# Side chain by side chain: a minibinder for the ribonuclease P protein

Our target is the ribonuclease P protein component from Geobacteraceae.

Target sequence: MSARGNSFPKQYRLLSRSEYLRLSDSKTVVSGRSFLVVWRENGYEYPRLGITASRKTGNAVVRNRLKRHIREFFRHHCSLLPGVDLNVIVRRQAAENSAAALSSELQRAFQQIGSRTCCHESL

Starting minibinder: QPLSPEERRMRIIYEGLDRYRQLLAAGAEEALAAADEEEEEEEGLSPRDARIIRAEADVLHDFLDLADQ

This is the structural model for those sequences.
């Protein structure tokens, strides 16, 4: 999954309201202090990222900082994920947490998603 | 029968997600039909879609706050 040019290509992103809507039917969520992650298997061999930071999360500076952190984490750790679409929904507490805490929460969420979509046979 | 604290929290979260889904499906796009010229920092989404997703998420955000009380 790592890309040479460091770009975040469109194939790894949710690009429309209809894609967010289709994902919102999902009952599979990982709930944490900083994020609520809604996810669904997508039928591809790679994950796709959406981010939702409402206006109540903070001003544009705060929202952009949090979205950048989530994108950078995804770029570097998407190998933890199978073919799922996910919407990372930012909670109020996220703005108060350190970068290390945010990354730890995202890693745990990605690992939970990966374990629930793996084959049901242990290796 | 009273819900456990965790059951109450999850019920509120799912209610918020369902309300958010309904808003995304139903009508924000029509409510925004006359508004179109905003500069946007969102990557990949059209400015209109980004506004709808962000604005309707205010409702979900309120449910998440309620769940934490």
């Amino acid at each position: 999954m790592s890309a040479r040019g460091n770009s975040f290509p469109k194939q790894y992103r949710l690009l429309s309201r209809s894609e967010y809507l289709r994902l919102s039917d999902s009952k599979t969520v990982v709930s944490g202090r900083s994020f609520l992650v809604v996810w669904r298997e997508n039928g591809y061999e790679y994950p796709r990222l959406g981010i939702t930071a409402s206006r109540k999360t903070g001003n544009a500076v705060v929202r952009n900082r949090l979205k950048r952190h989530i994108r950078e984490f995804f770029r570097h750790h998407c190998s933890l994920l199978p073919g799922v679409d996910l919407n990372v929904i930012v909670r109020r507490q996220a703005a108060e947490n350190s970068a290390a805490a945010l990354s730890s929460e995202l890693q745990r969420a990605f690992q939970q998603i990966g374990s629930r979509t793996c084959c049901h046979e242990s290796l | 029968q009273p819900l456990s604290p965790e059951e109450r929290r999850m019920r509120i979260i799912y209610e918020g997600l369902d309300r958010y889904r309904q808003l995304l499906a139903a009508g924000a796009e029509e409510a925004l039909a006359a508004a179109d010229e905003e500069e946007e920092e969102e990557e990949g989404l059209s400015p209109r879609d980004a506004r709808i997703i962000r604005a309707e998420a205010d409702v979900l955000h309120d449910f998440l706050d309620l769940a934490d009380q």

None of these binders has been made or tested, so every structure and every effect on binding is a prediction.

## Met10Asp

Once Met10Asp is introduced, the predicted interaction weakens, so the starting design remains our reference, the best design so far. The binder's Met10, in its first helix, only grazes target Val29. With aspartate, the binder cannot be placed reliably, so we have no new contacts to explain the result.

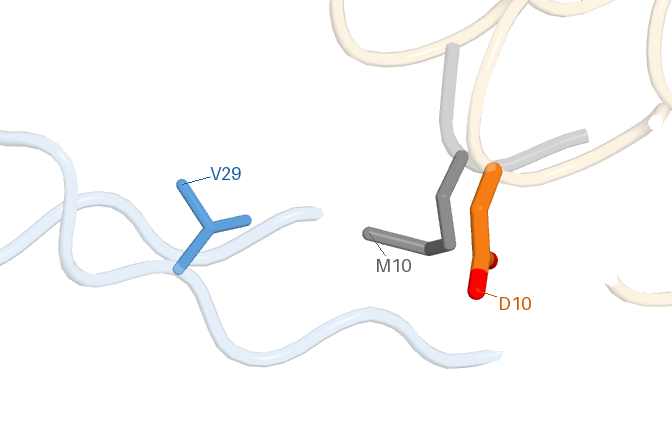
Met10Asp beside target Val29, with the old side chain gray, the new one orange and the target blue. Throughout, dashed lines are the polar contacts of just the one model drawn; the discussion ignores those that don't recur across predictions.

## Glu30Pro

Relative to the reference, Glu30Pro makes the modelled interaction stronger, and we carry it forward. Neither residue holds a lasting contact with the target from this position in the binder's loop. Elsewhere, binder His61 gains a hydrogen bond to target Ser54, while binder Asp58 stops resting against target Arg55. Proline restricts the backbone, so it may favor a useful loop shape.

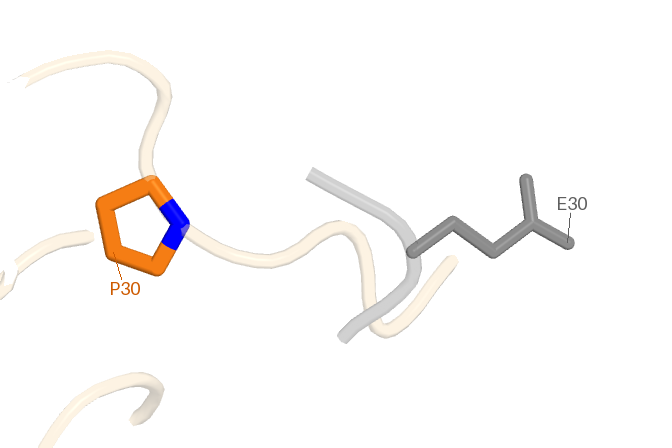
Glu30Pro, with the old binder laid onto the new pose and no target residue near enough to draw.

## Tyr14Lys, Glu40Met, Glu41Asp and Arg54Ala

With Tyr14Lys, Glu40Met, Glu41Asp and Arg54Ala in place, predicted binding falls, and we keep the reference. In the first helix, Lys14 preserves the hydrogen bond to target Lys27's backbone but loses the ring's packing against that residue and target Val29. In the loop, Met40 gives up a salt bridge to target Arg71, and position 41 stays unengaged. In the second helix, Ala54 only brushes target Ser54, where arginine packs. Any of these losses could matter.

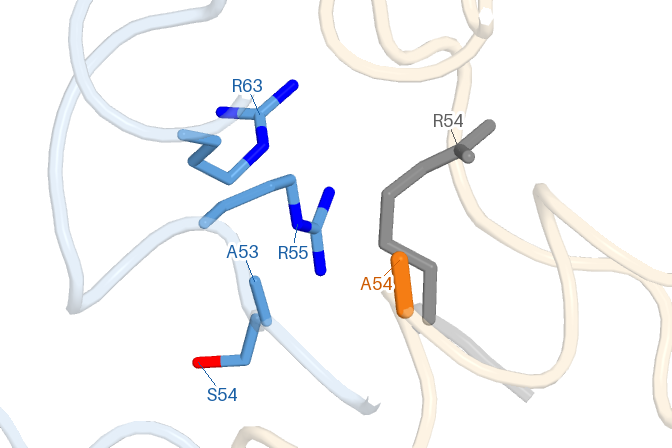
Arg54Ala with target Ala53, Ser54, Arg55 and Arg63.

## Leu45Gln

Once Leu45Gln is introduced, the computed interaction is about the same, so leucine stays. From the loop, it lies against target Leu15, Ser16 and Tyr20. Glutamine keeps only Leu15 as a partner but adds a hydrogen bond to its backbone, perhaps offsetting the lost packing.

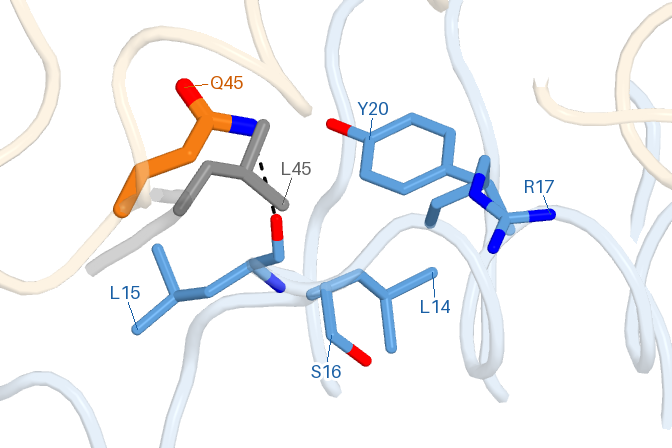
Leu45Gln with target Leu15, Ser16 and Tyr20.

## Glu37Asp

Relative to the reference, Glu37Asp makes the predicted interaction neither stronger nor weaker, and it is not kept. The shorter loop acid retains the salt bridge to target Arg63 and adds one to target Arg55, while binder Glu43 loses its bridge to target Arg71. Notice that a new charge pair need not bring a net gain.

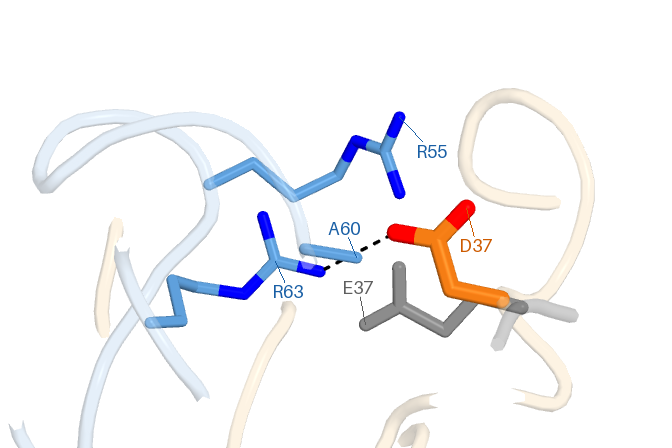
Glu37Asp with target Arg55, Ala60 and Arg63.

## Ala33Leu

With Ala33Leu in place, expected binding stays level, and the reference stands. Leucine reaches from the loop to target Arg55, where alanine has no stable contact, and binder Asp36 pairs with target Arg63. These additions do not tell us why the candidate fares no better.

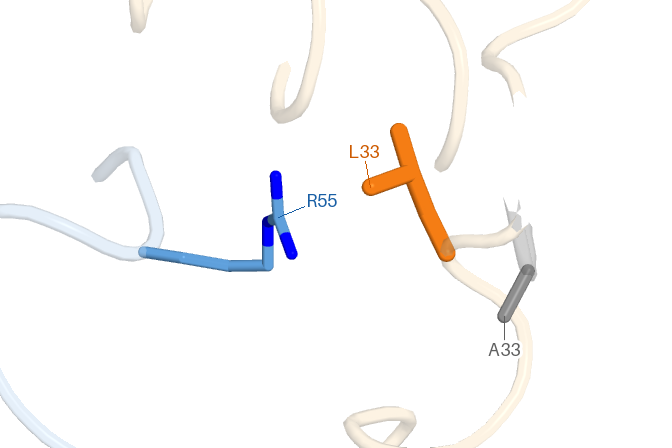
Ala33Leu beside target Arg55.

## Tyr14Trp

Once Tyr14Trp is introduced, the modelled interaction weakens, so we retain tyrosine. It rests on target Lys27 and Val29 and hydrogen-bonds to the Lys27 backbone. Tryptophan loses that bond and merely skims both residues. This site seems to prefer tyrosine's particular pairing of a ring and a polar tip.

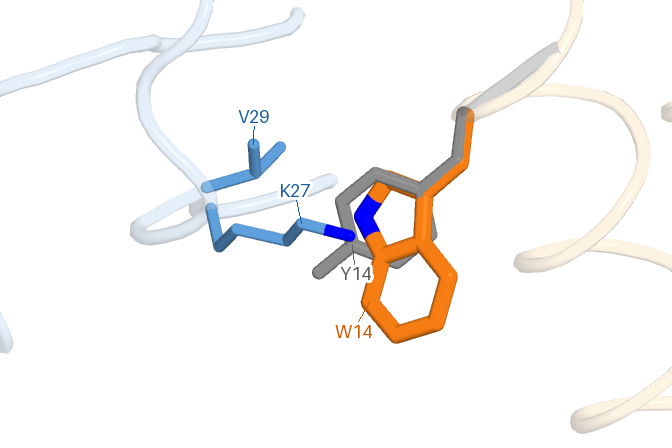
Tyr14Trp with target Lys27 and Val29.

## Tyr14Asp, Leu24Val, Glu41Ala and Arg54His

Relative to the reference, Tyr14Asp, Leu24Val, Glu41Ala and Arg54His make the predicted interaction weaker, and all are dropped. Asp14 loses the tyrosine's contacts. Val24, further along the first helix, still meets target Leu21 but lacks the backbone hydrogen bond to target Arg17. Ala41 grazes target Arg71, and His54 settles against target Thr52, Ala53 and Ser54. Position 14 is again a suspect, though this candidate cannot isolate it.

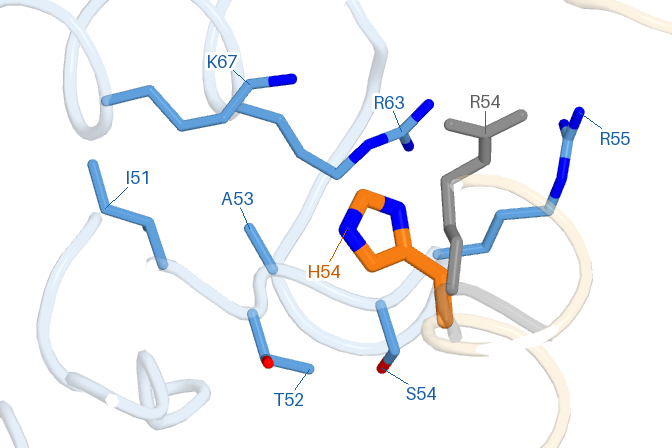
Arg54His with target Thr52, Ala53, Ser54 and Arg63.

## Ile53Tyr

With Ile53Tyr in place, computed binding falls sharply, and isoleucine stays. From the second helix, it fits against target Arg17, Tyr20 and Thr52, whereas tyrosine keeps only target Tyr20. Binder Asp49 also loses its packing and hydrogen bond with target Arg17. The larger ring probably disturbs a closely fitted patch.

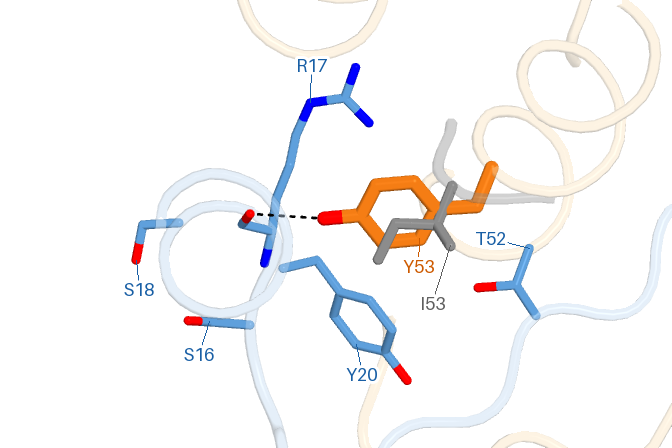
Ile53Tyr with target Arg17, Tyr20 and Thr52.

## Ile52Pro

Once Ile52Pro is introduced, the predicted interaction weakens, and we set it aside. Isoleucine's packing against target Arg17 disappears, along with binder Asp49's salt bridge to that arginine. Proline lacks the backbone hydrogen that a helix relies on, so it may also distort the second helix.

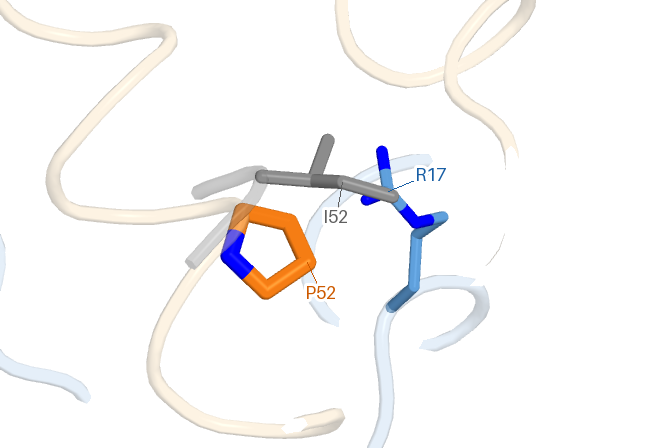
Ile52Pro beside target Arg17.

## Ile53Phe

Relative to the reference, Ile53Phe makes the modelled interaction weaker, and it is not adopted. Phenylalanine holds target Tyr20 and Thr52 but loses Arg17, and binder Asp49 again loses its hydrogen bond to that arginine's backbone. Both rings do worse than isoleucine, which suggests a problem of shape that tyrosine's hydroxyl aggravates.

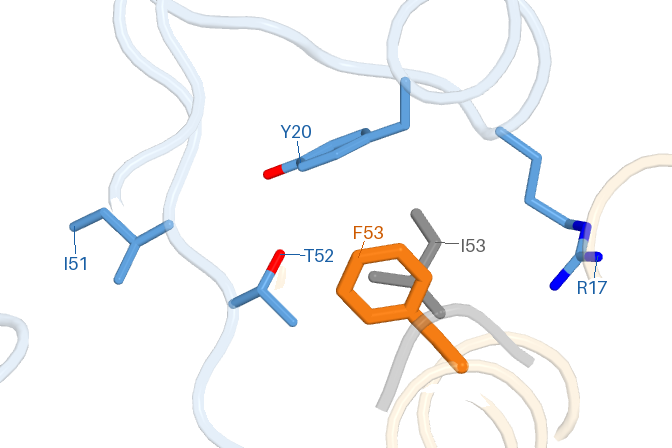
Ile53Phe with target Arg17, Tyr20, Ile51 and Thr52.

## Glu39Trp

With Glu39Trp in place, predicted binding stays level, leaving the reference unchanged. A glancing contact with target Lys67 becomes a glancing contact with target Asn64. This loop position appears too loosely engaged here for size or charge to matter much.

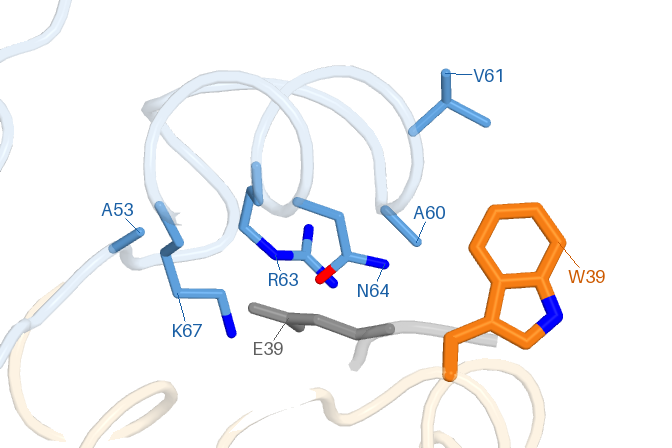
Glu39Trp with target Arg63, Asn64 and Lys67.

## Arg9Asn, Ala33Glu, Glu39Asp and His61Gln

Once Arg9Asn, Ala33Glu, Glu39Asp and His61Gln are introduced, the computed interaction strengthens, and this candidate becomes the reference. In the first helix, Asn9 gives up a hydrogen bond to target Ser31 but removes a positive charge near target Arg91. In the loop, Glu33 brushes target Arg55, and Asp39 has no regular partner.

Now consider the second helix. His61 hydrogen-bonds to target Ser54 and the backbone of target Val90. Gln61 instead bonds to target Arg92's backbone and lies against target Arg91 and Arg92, while still touching target Lys56. Less repulsion and a better fit are both plausible, but we cannot divide the credit.

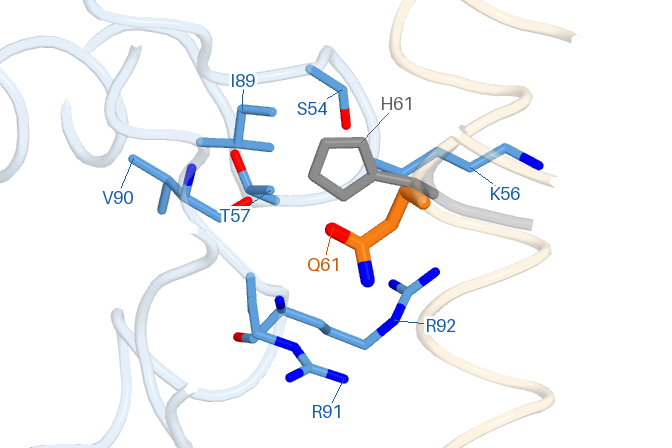
His61Gln with target Ser54, Lys56, Val90, Arg91 and Arg92.

## Ala55Ile

Relative to the reference, Ala55Ile makes the predicted interaction stronger, and we carry it forward too. Both side chains rest against target Arg55 from the second helix. Isoleucine may cover more of the arginine's hydrocarbon stem, outweighing losses elsewhere, such as binder Asp36's salt bridge to target Arg63.

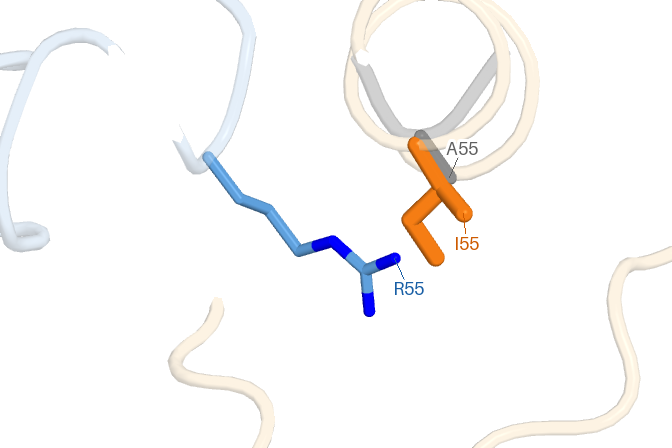
Ala55Ile beside target Arg55.

## Leu64Trp

With Leu64Trp in place, expected binding falls steeply, so we keep leucine. Late in the second helix, leucine leans on target Arg91, while tryptophan also reaches target Leu36, Ile89 and Val90. However, binder Tyr20 leaves target Thr52, and binder Leu24 leaves target Tyr20. The bulky ring may gain local contact by shifting how the whole binder sits.

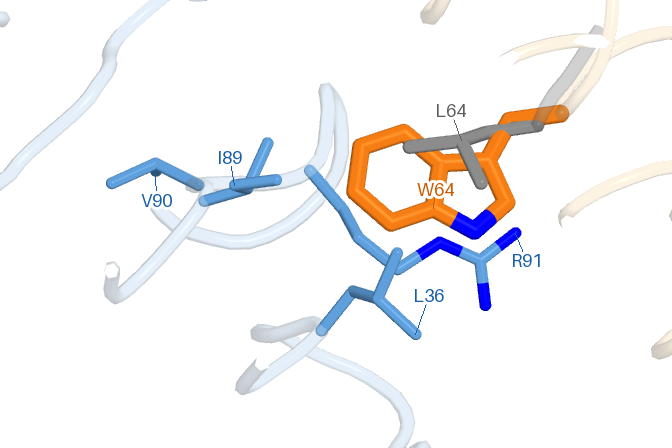
Leu64Trp with target Leu36, Ile89, Val90 and Arg91.

## Tyr20His, Gly27Ser, Asp58Glu and Asp62Leu

Once Tyr20His, Gly27Ser, Asp58Glu and Asp62Leu are introduced, the modelled interaction weakens greatly, and none is kept. In the first helix, His20 loses contact with target Thr52, while the loop's Ser27, like glycine, grazes target Arg17. In the second helix, Glu58 retains the salt bridge to target Arg55 but loses the hydrogen bond to its backbone. Leu62 still touches target Lys56 but cannot pair with its charge. We cannot tell which loss dominates.

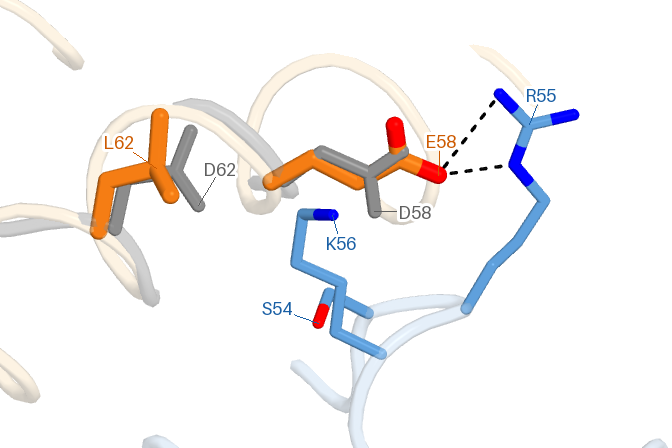
Asp58Glu and Asp62Leu with target Ser54, Arg55 and Lys56.

## Asp49Glu

Relative to the reference, Asp49Glu makes the predicted interaction much weaker, and aspartate stays. Early in the second helix, it grips target Arg17 through packing, a salt bridge and a hydrogen bond to the backbone. Glutamate keeps only the hydrogen bond, and binder Leu24 loses its own bond to that arginine. The charge is identical, so the extra methylene probably spoils the geometry.

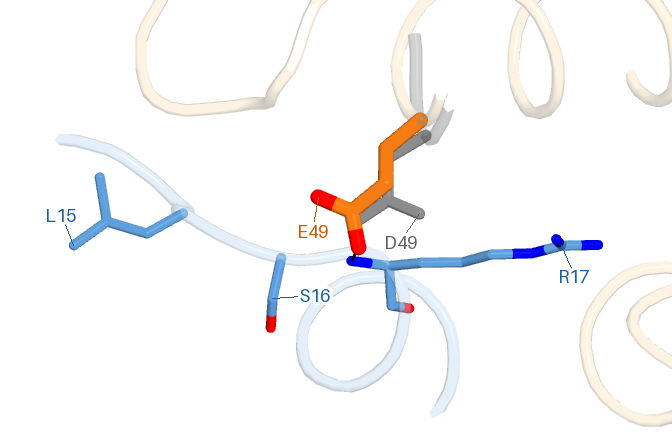
Asp49Glu with target Leu15, Ser16 and Arg17.

## Asn9Arg, Asp39Glu, Ile55Ala and Gln61His

With Asn9Arg, Asp39Glu, Ile55Ala and Gln61His in place, computed binding falls sharply, and the reference holds. Each substitution restores a starting residue. Arg9 regains target Ser31 but again puts its charge near target Arg91. Ala55 loses touch with target Arg55, and His61 with target Arg91 and Arg92. Either acid at position 39 now bridges target Arg63 and Lys67. The result fits the earlier benefit of Ile55, without separating the other effects.

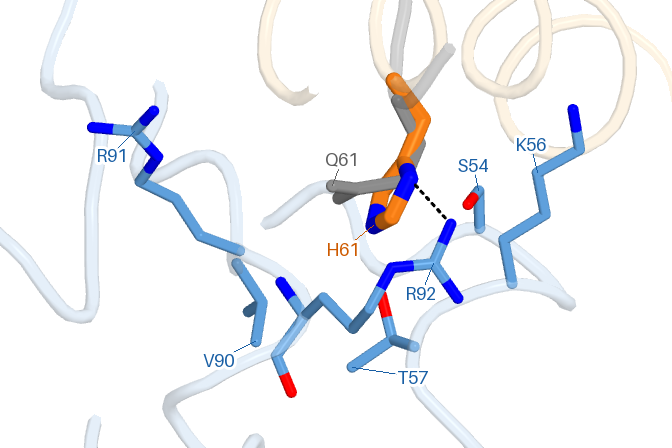
Gln61His with target Lys56, Arg91 and Arg92.

## Gly27Glu, Glu43Gln, Ala57Thr and Leu60Tyr

Once Gly27Glu, Glu43Gln, Ala57Thr and Leu60Tyr are introduced, the predicted interaction weakens greatly, and we discard them. In the reference's loop, Gly27 skims target Arg17 and Glu43 pairs with target Arg13. In its second helix, Ala57 meets target Ser54 and Leu60 meets target Ile89. Crowding or a lost charge pair could be responsible, but this candidate has no reliable placement to check.

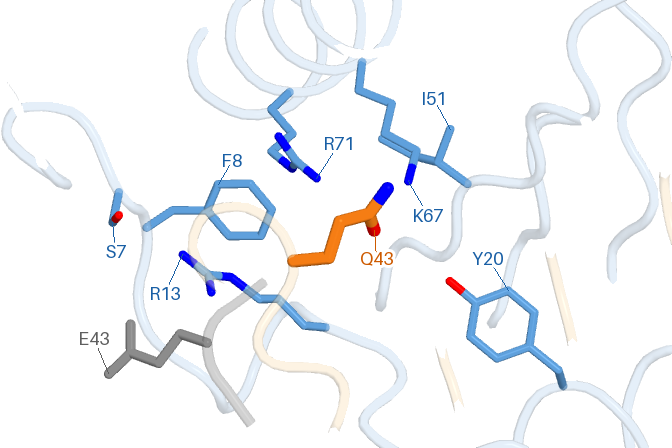
Glu43Gln, with the candidate laid onto the reference's pose, near target Arg13, Lys67 and Arg71.

## What this target wants from a binder

The best design carries Arg9Asn, Glu30Pro, Ala33Glu, Glu39Asp, Ala55Ile and His61Gln. Its interface is modelled with confidence, and it is predicted to bind far better than the start.

Final sequence: QPLSPEERNMRIIYEGLDRYRQLLAAGAEPALEAADEEDEEEEGLSPRDARIIRIEADVLQDFLDLADQ

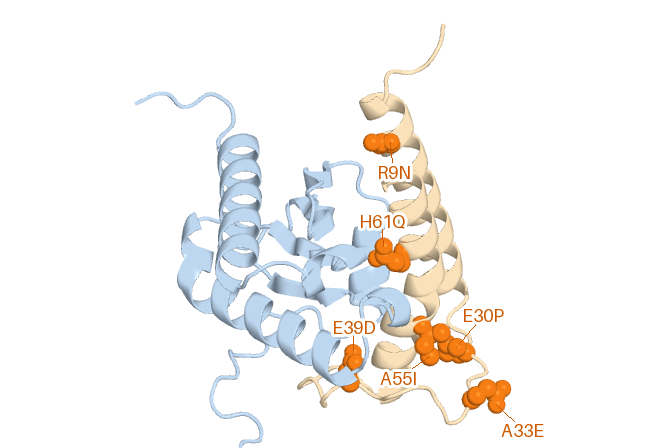
The final complex, with the target pale blue, the binder pale orange and side chains that differ from the start as orange spheres.

The predictions favor acids facing this positively charged target. In the binder's second helix, Asp49, Asp58, Asp62, Asp65 and Asp68 pair with target Arg17, Arg55, Lys56, Arg92 and Arg91, respectively, and at position 49 the shorter acid is strongly preferred. The loop's acids engage target Arg13, Arg63, Lys67, Arg68 and Arg71. That loop tolerates several substitutions and benefits from Pro30.

They also favor well-fitted packing: on the binder, tyrosine at 14, isoleucine at 52, 53 and 55, and leucine at 64. Binder Ile13, Leu17, Leu24 and Leu60 supply further nonpolar contact. Asn9 and Gln61 are favored only as part of a group.

Finally, the predictions argue against aspartate at binder position 10, tryptophan at 14 or 64, proline at 52 and aromatic rings at 53. A larger side chain looks useful here only when the rest of the interface can stay in place.